Antibody Fv variants against a Bacteroides endonuclease

The target is an endonuclease from Bacteroides: MKDKDFKRLEHKYKNYRKYSDGKEIAYGYRPDYVLYQEKEYIIFEFESGSSRKTFVGDMIKAAHFLRNERSGILVLVISLTEKVRDIASIAAHLRPYFEWVKNITKLNKIYIIDINAYYNGQRTLEVELPEFLEQVVMID

The starting Fv, numbered sequentially along each chain, is: VH: EVQLVESGGGLVQPGGSLRLSCAASGFTIEYKPIDWVRQAPGKGLEWVADVRPSYKLTIYNQRFKGRFTLSVDRSKNTLYLQMNSLRAEDTAVYYCARRGEGGVGFGYWGQGTLVTVSS VL: DIQMTQSPSSLSASVGDRVTITCKASQDIYKVLAWYQQKPGKAPKLLIYSADKLYTGVPSRFSGSGSGTDFTLTISSLQPEDFATYYCQQFLGDPYTFGQGTKVEIK

Structure prediction before any mutation:
Amino acid sequence: MKDKDFKRLEHKYKNYRKYSDGKEIAYGYRPDYVLYQEKEYIIFEFESGSSRKTFVGDMIKAAHFLRNERSGILVLVISLTEKVRDIASIAAHLRPYFEWVKNITKLNKIYIIDINAYYNGQRTLEVELPEFLEQVVMID
Amino acid sequence: EVQLVESGGGLVQPGGSLRLSCAASGFTIEYKPIDWVRQAPGKGLEWVADVRPSYKLTIYNQRFKGRFTLSVDRSKNTLYLQMNSLRAEDTAVYYCARRGEGGVGFGYWGQGTLVTVSS
Amino acid sequence: DIQMTQSPSSLSASVGDRVTITCKASQDIYKVLAWYQQKPGKAPKLLIYSADKLYTGVPSRFSGSGSGTDFTLTISSLQPEDFATYYCQQFLGDPYTFGQGTKVEIK
């Protein structure tokens, strides 16, 4: 799957509306897809062939955006590689950095999910519904 | 209604071979890691292997290097464990298992199938 | 490989007791750890996932804690149905190793 294809998927969380599908939403910040309702944001980042540094970068940018009146969730959608074979290892890598930023931002949690579990070729899983929760590793 | 049902266990002589099956229902095995875990009589649990079908990736405990092979039949939603060159120490109950909510822990287990390796 | 060491290997306790079981990893596994209960002749049942999260349908007397290398399973008030063997397991990296088990017996 390519970044363009990911941005065209129907991403769902309750009755939240699309805020962005790859446009710049803050200086230097262009997450792949964003849902929102009032002050609550669900930020989606799709990563394929990415390093662990990229995941930290995604988290830091999301945390920086989710300050003051904005709060929300980051959903990392990962295409696994030979080096990154398990989403639990990504969660373990991110946790020390999440513990640092959660005290000074309103990034409330991170979900990490395999793209092949998130999208079955027809539809995506709705965030926080039971079938989605069965597939993720969560950091909170 | 997630279910895992193992079959194919039985008595086999040392040096023999056996194929175990894990039939899954309530989900499609294509999109989830499915694992084999074994337990020798009166002993603890030991992870054997798992498969990630959508990535064509199989990961083995190196203790079983070359002797055990996983395969998948997507049309039957079934995982197979081919065990060769069996030894007495391979006598165990073999479970298939799937991760539950949160991705850290096996939330779903089959009933297990007993493999006995003795002369 | 990541070694998982449980303590104690066995214990005797009475109904109503507070029971604590520990698990130590040979390296930092963050919170990537699960706890299981197993009764004779049965498959294990997941109790705790991600070190401290209660699995669906598990009684609230079970709790988990810890991060890094040191983890604890606590049963706040032991019930007759809790006499079983308990295992920890790390999920940070393959092979996904188990602790050797802790048998909880009636005193």

All structures and binding effects here are computed predictions that have yet to be confirmed by experiment.

The first mutant, heavy R99Y, shows a large decline in predicted affinity from the starting design. Heavy R99, in CDR-H3, forms a salt bridge with target D86. The tyrosine cannot be placed reliably, but it has no positive charge, so loss of that pairing is a likely cause. Arginine stays.

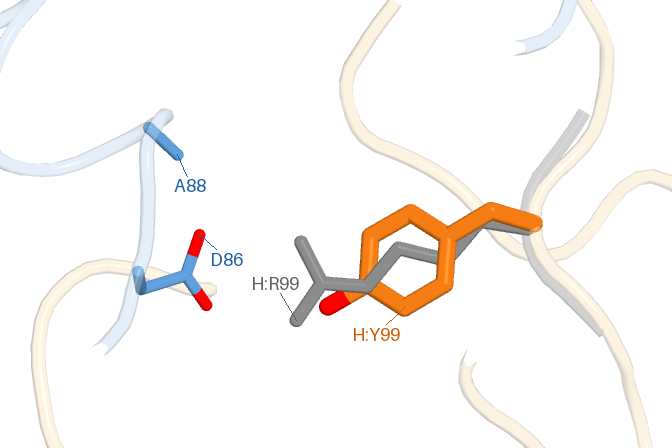
Heavy R99Y is laid onto the earlier design's pose near target D86 and A88, with the old side chain in gray, the new one in orange and target residues in blue. Dashes in these pictures mark polar contacts in a single prediction; the discussion ignores those that don't recur across predictions.

Under heavy Y31N + K32Y, the interface with the target is predicted to become weaker. In the starting CDR-H1, heavy Y31 rests against target N116 and N120, and heavy K32 against target Q135. The mutant's pose is too uncertain to show what replaces these contacts, and the cost cannot be assigned to either mutation alone. The pair is dropped.

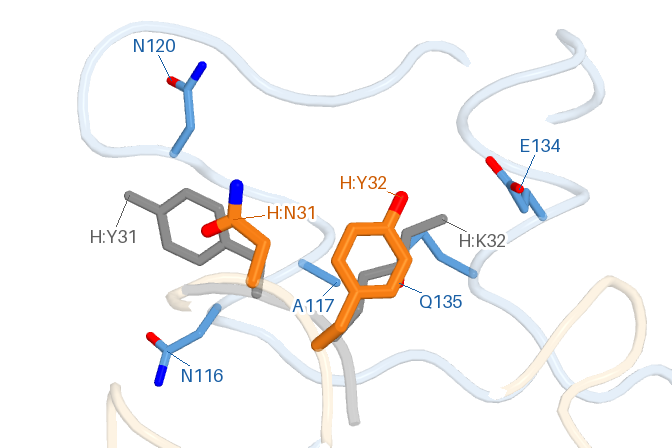
Heavy Y31N + K32Y is shown with target N116, A117, N120, E134 and Q135.

Modelled binding under light Y30R is impaired. Light Y30, in CDR-L1, lies against target A92 and P96, a nonpolar patch that suits an aromatic ring. No dependable pose emerges for the arginine, though a positive charge may be unwelcome on this patch, especially with target R95 nearby. The starting design remains the best design so far.

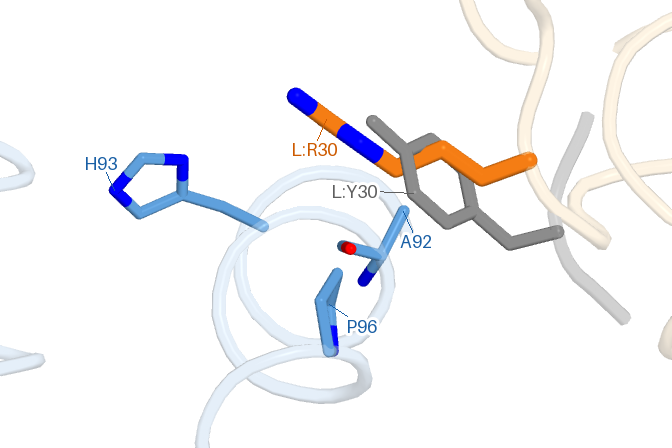
Light Y30R is shown with target A92, H93 and P96.

The affinity prediction for heavy V104I is an improvement over the starting design. The valine, in CDR-H3, only grazes target A88, whereas isoleucine packs against both target A88 and V137. Its extra carbon probably fills a small gap between nonpolar side chains, with no polar group to bury. This mutant becomes the best design so far.

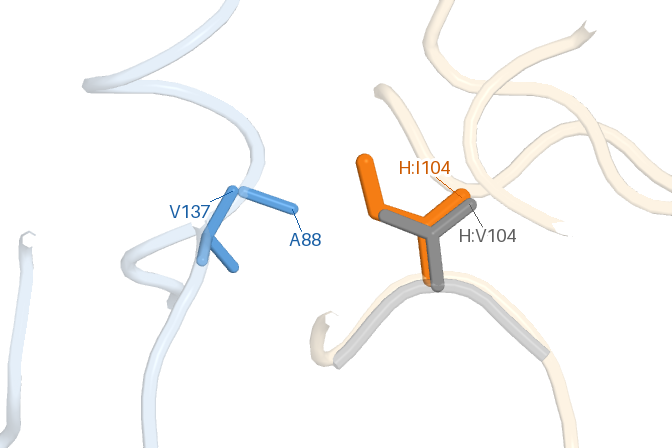
Heavy V104I is shown with target A88 and V137.

Under light F91L, the interface is expected to become neither appreciably stronger nor weaker. The phenylalanine, in CDR-L3, makes only glancing contact with target D86 and A88, and leucine just reaches target A88. Neither side chain appears to contribute much directly. Light F91 is retained.

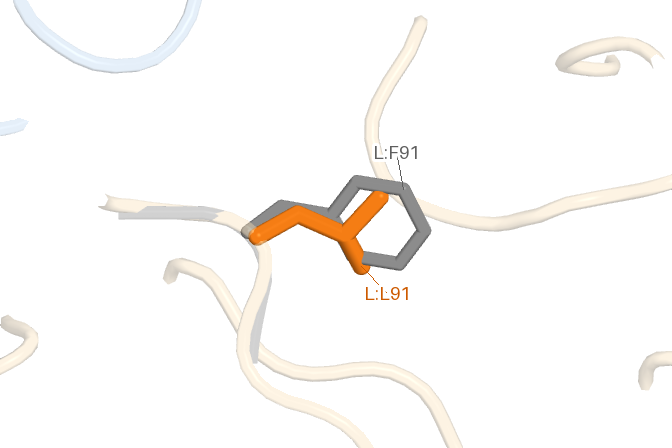
Light F91L is shown with no target residue close enough to be drawn.

Predicted binding under heavy Y31N + R52Y is severely impaired. In the best design so far, heavy Y31 contacts target N116 and N120 and hydrogen bonds to the backbone of the latter. Heavy R52, in CDR-H2, hydrogen bonds to the backbone of target R85 and forms a salt bridge with target D86. Neither replacement can be positioned with confidence, and this mutant alone cannot separate their effects. It is not carried forward.

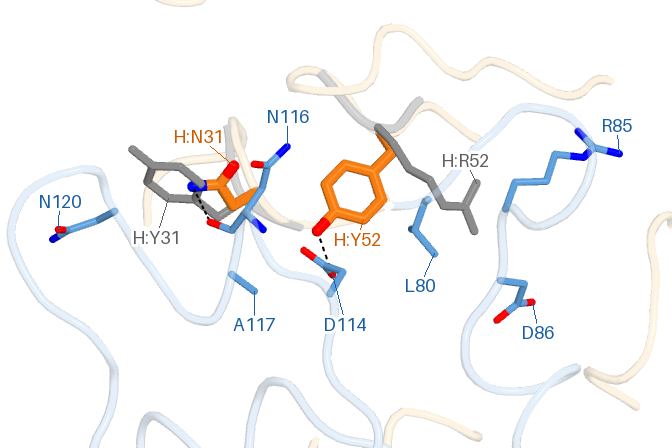
Heavy Y31N + R52Y is shown with target residues including R85, D86, N116 and N120.

Heavy R52E gives a large decline in computed affinity from the best design so far. The mutant has no reliable pose, but chemistry suggests a reason. Glutamate puts a negative charge where arginine paired with target D86, and it cannot donate a hydrogen bond to the backbone of target R85. Heavy R52 stays.

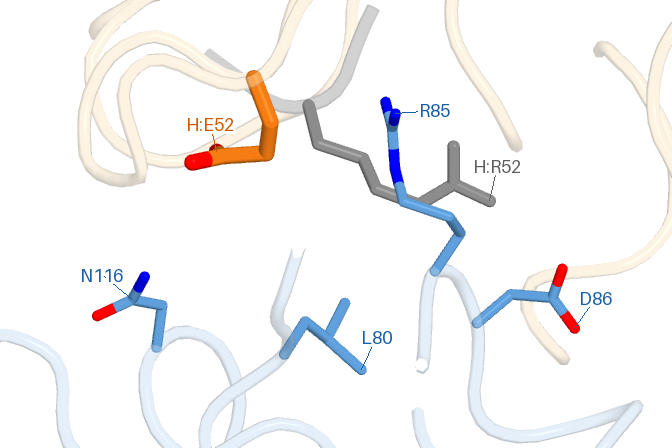
Heavy R52E is shown with target L80, R85, D86 and N116.

Under heavy R52Y alone, the interface is predicted to become much weaker. The pose is again uncertain, but this mutation is damaging enough to account for the earlier result with heavy Y31N + R52Y. Since a neutral ring and an acid both fare badly, the position probably needs the charge and hydrogen bonding that arginine offers to target D86 and R85. The best design so far still carries only heavy V104I.

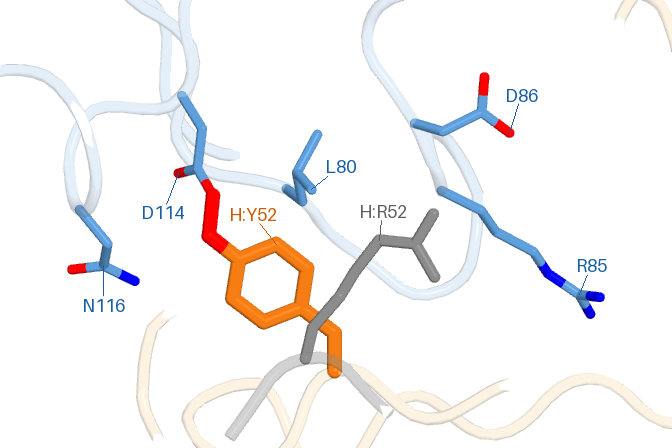
Heavy R52Y is shown with target L80, R85, D86, D114 and N116.

Modelled binding under heavy Y31N + E101R is improved. Heavy E101, in CDR-H3, sits close to the like charge of target E134, and the arginine that replaces it lies against target L133. Heavy N31 gives up the tyrosine's packing and hydrogen bond, and only brushes target N116, A117 and Q135. Elsewhere, the backbone hydrogen bond between heavy G103 and target V136 is lost, and light K31 is no longer near the like charge of target R95. Relief of charge repulsion is a plausible source of the gain, although neither mutation is tested alone. Both are carried forward.

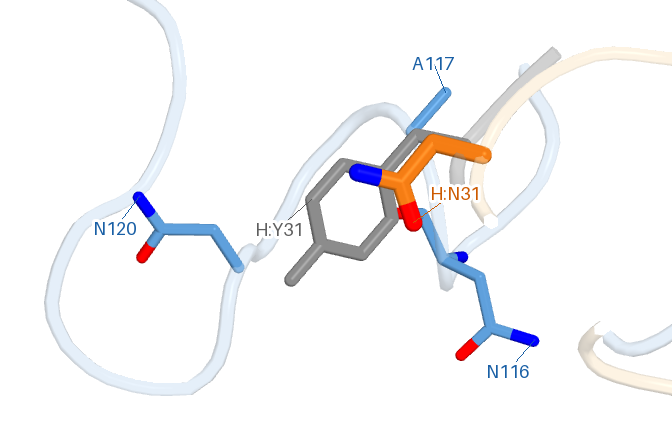
Heavy Y31N is shown with target N116, A117 and N120.

For heavy G100K + light Y30L, predicted affinity improves over the best design so far. Heavy G100, in CDR-H3, hardly reaches target E134, while lysine forms a salt bridge with it. Light L30 sits against target A91 and R95, where tyrosine met target A92 and P96. The pose also shifts: heavy R101 gains contact with target Q135, and light V32 and L92 with target A88. In exchange, heavy R98 loses its salt bridge to target E134, heavy K32 its hydrogen bond to that residue's backbone, and heavy S54 its packing against target N116. The gain may come from the new charge pair, the repacking or both. The two mutations are kept.

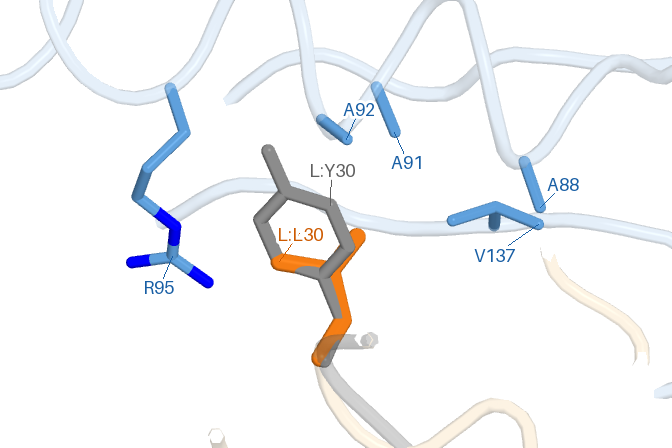
Light Y30L is shown with the old binder laid onto the new pose, near target A88, A91, A92, R95 and V137.

Under heavy Y55M + R101I, the interface is expected to become much weaker. Heavy Y55, in CDR-H2, nestles against target S79, L80, D114 and N116, with hydrogen bonds to the last two and to the backbone of target L80. Methionine touches target L80 and T81 but makes none of those bonds. Heavy R101 by now contacts target E134 and Q135 and forms a salt bridge with the glutamate, whereas isoleucine lies against target N116 and A117. Heavy L57 also moves from target T81 to R85, and light L92 leaves target A92. Both mutated sites lose polar interactions, so either could drive the decline. Neither mutation is kept.

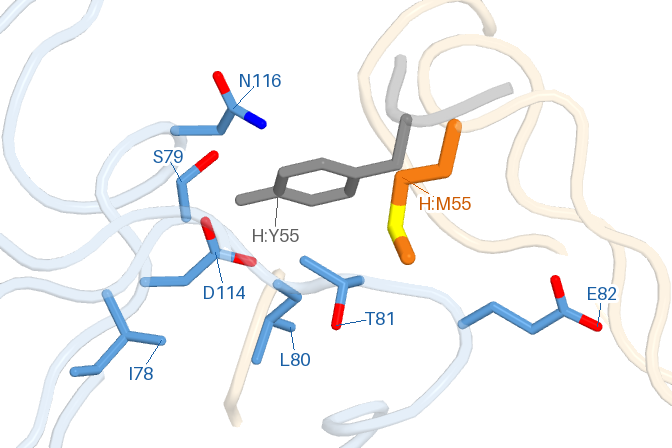
Heavy Y55M is shown with target residues including S79, L80, T81, D114 and N116.

Computed binding under light L92I is severely impaired. The local contacts do not explain this: isoleucine at this CDR-L3 position keeps the leucine's packing against target A88 and A92, and its backbone gains a hydrogen bond to that of target S89. Farther away, heavy Y55 loses its bond to the backbone of target L80, heavy K100 its salt bridge with target E134, and heavy R101 its contact with target Q135. Branching closer to the backbone may alter how the whole Fv sits. Leucine stays.

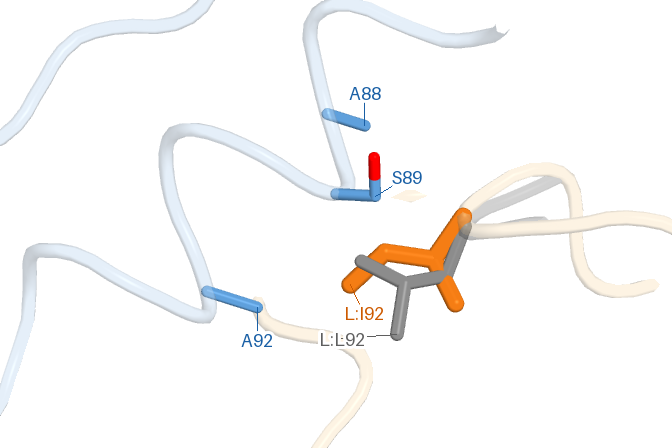
Light L92I is shown with target A88, S89 and A92.

Light L92S brings a decline in predicted affinity from the best design so far, though a smaller one than isoleucine does. Serine only skims target D86, A88 and S89, and heavy R101 again loses contact with target Q135. A small polar side chain probably cannot cover target A88 and A92 as leucine does. The mutation is dropped.

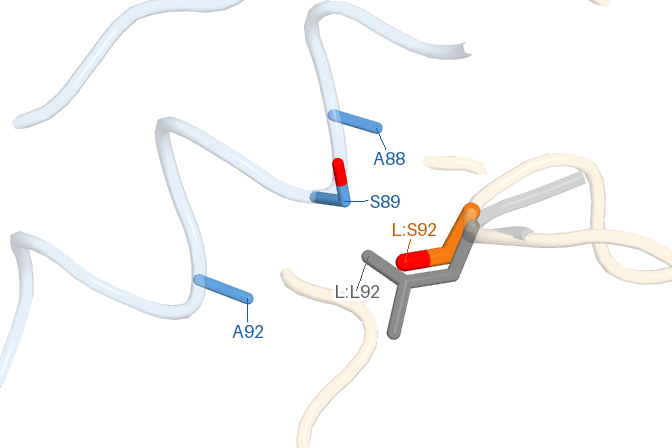
Light L92S is shown with target A88, S89 and A92.

Under heavy Y55L + R101Q, the modelled interface becomes much weaker. Leucine keeps only the contact with target L80 and has no hydroxyl for hydrogen bonding. Glutamine loses the salt bridge to target E134 and makes only marginal contact with target Q135. Heavy L57 again trades target T81 for R85. As with heavy Y55M + R101I, lost polar interactions are the likely cause, but the share of each position is unknown. The pair is not adopted.

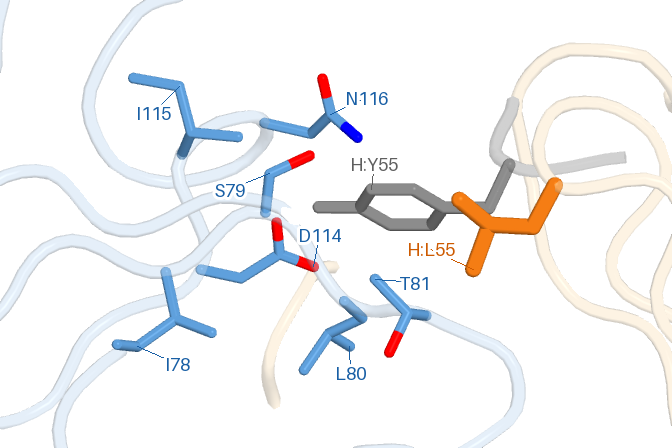
Heavy Y55L is shown with target residues including S79, L80, D114 and N116.

The best design overall carries heavy Y31N + G100K + E101R + V104I and light Y30L, and is predicted to bind far better than the start, with a confidently modelled interface: VH: EVQLVESGGGLVQPGGSLRLSCAASGFTIENKPIDWVRQAPGKGLEWVADVRPSYKLTIYNQRFKGRFTLSVDRSKNTLYLQMNSLRAEDTAVYYCARRKRGGIGFGYWGQGTLVTVSS VL: DIQMTQSPSSLSASVGDRVTITCKASQDILKVLAWYQQKPGKAPKLLIYSADKLYTGVPSRFSGSGSGTDFTLTISSLQPEDFATYYCQQFLGDPYTFGQGTKVEIK

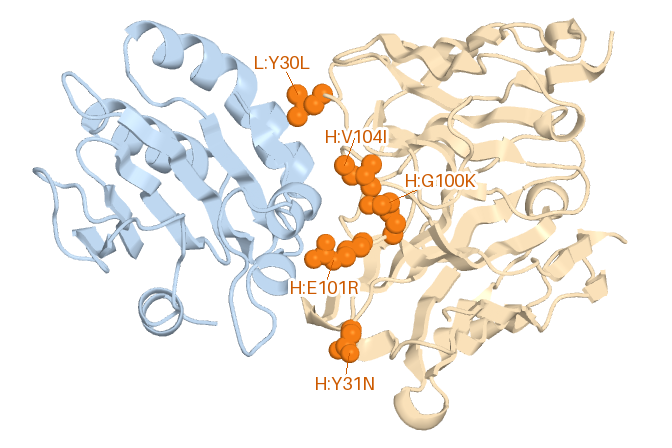
The whole final complex is shown with the target in pale blue, the binder in pale orange and the side chains that differ from the start as orange spheres.

Against this target, the predictions favor positive side chains facing two acidic sites. At target D86, the clearest preference is for arginine at heavy 52, accompanied by a hydrogen bond from light Y96 and a salt bridge between light D94 and the neighbouring target R85. Heavy R99 is also worth keeping, although its starting salt bridge is not among the final contacts. At target E134, the favored design has lysine at heavy 100 and arginine at heavy 101, each introduced alongside another mutation. Tyrosine at heavy 55 supplies both packing and hydrogen bonds at target L80, D114 and N116, though the evidence for it also comes from double mutants.

Around the helical target residues A88, A91 and A92, the predictions favor nonpolar side chains of a particular shape: leucine at light 92, with leucine at light 30 and valine at light 32 alongside. Isoleucine is preferred to valine at heavy 104, although its packing is not prominent in the final pose, and light 91 accepts phenylalanine or leucine. The predictions argue against tyrosine or glutamate at heavy 52, tyrosine at heavy 99, arginine at light 30, isoleucine or serine at light 92, the heavy Y31N + K32Y pair, and giving up the heavy 55 tyrosine and the heavy 101 positive charge together.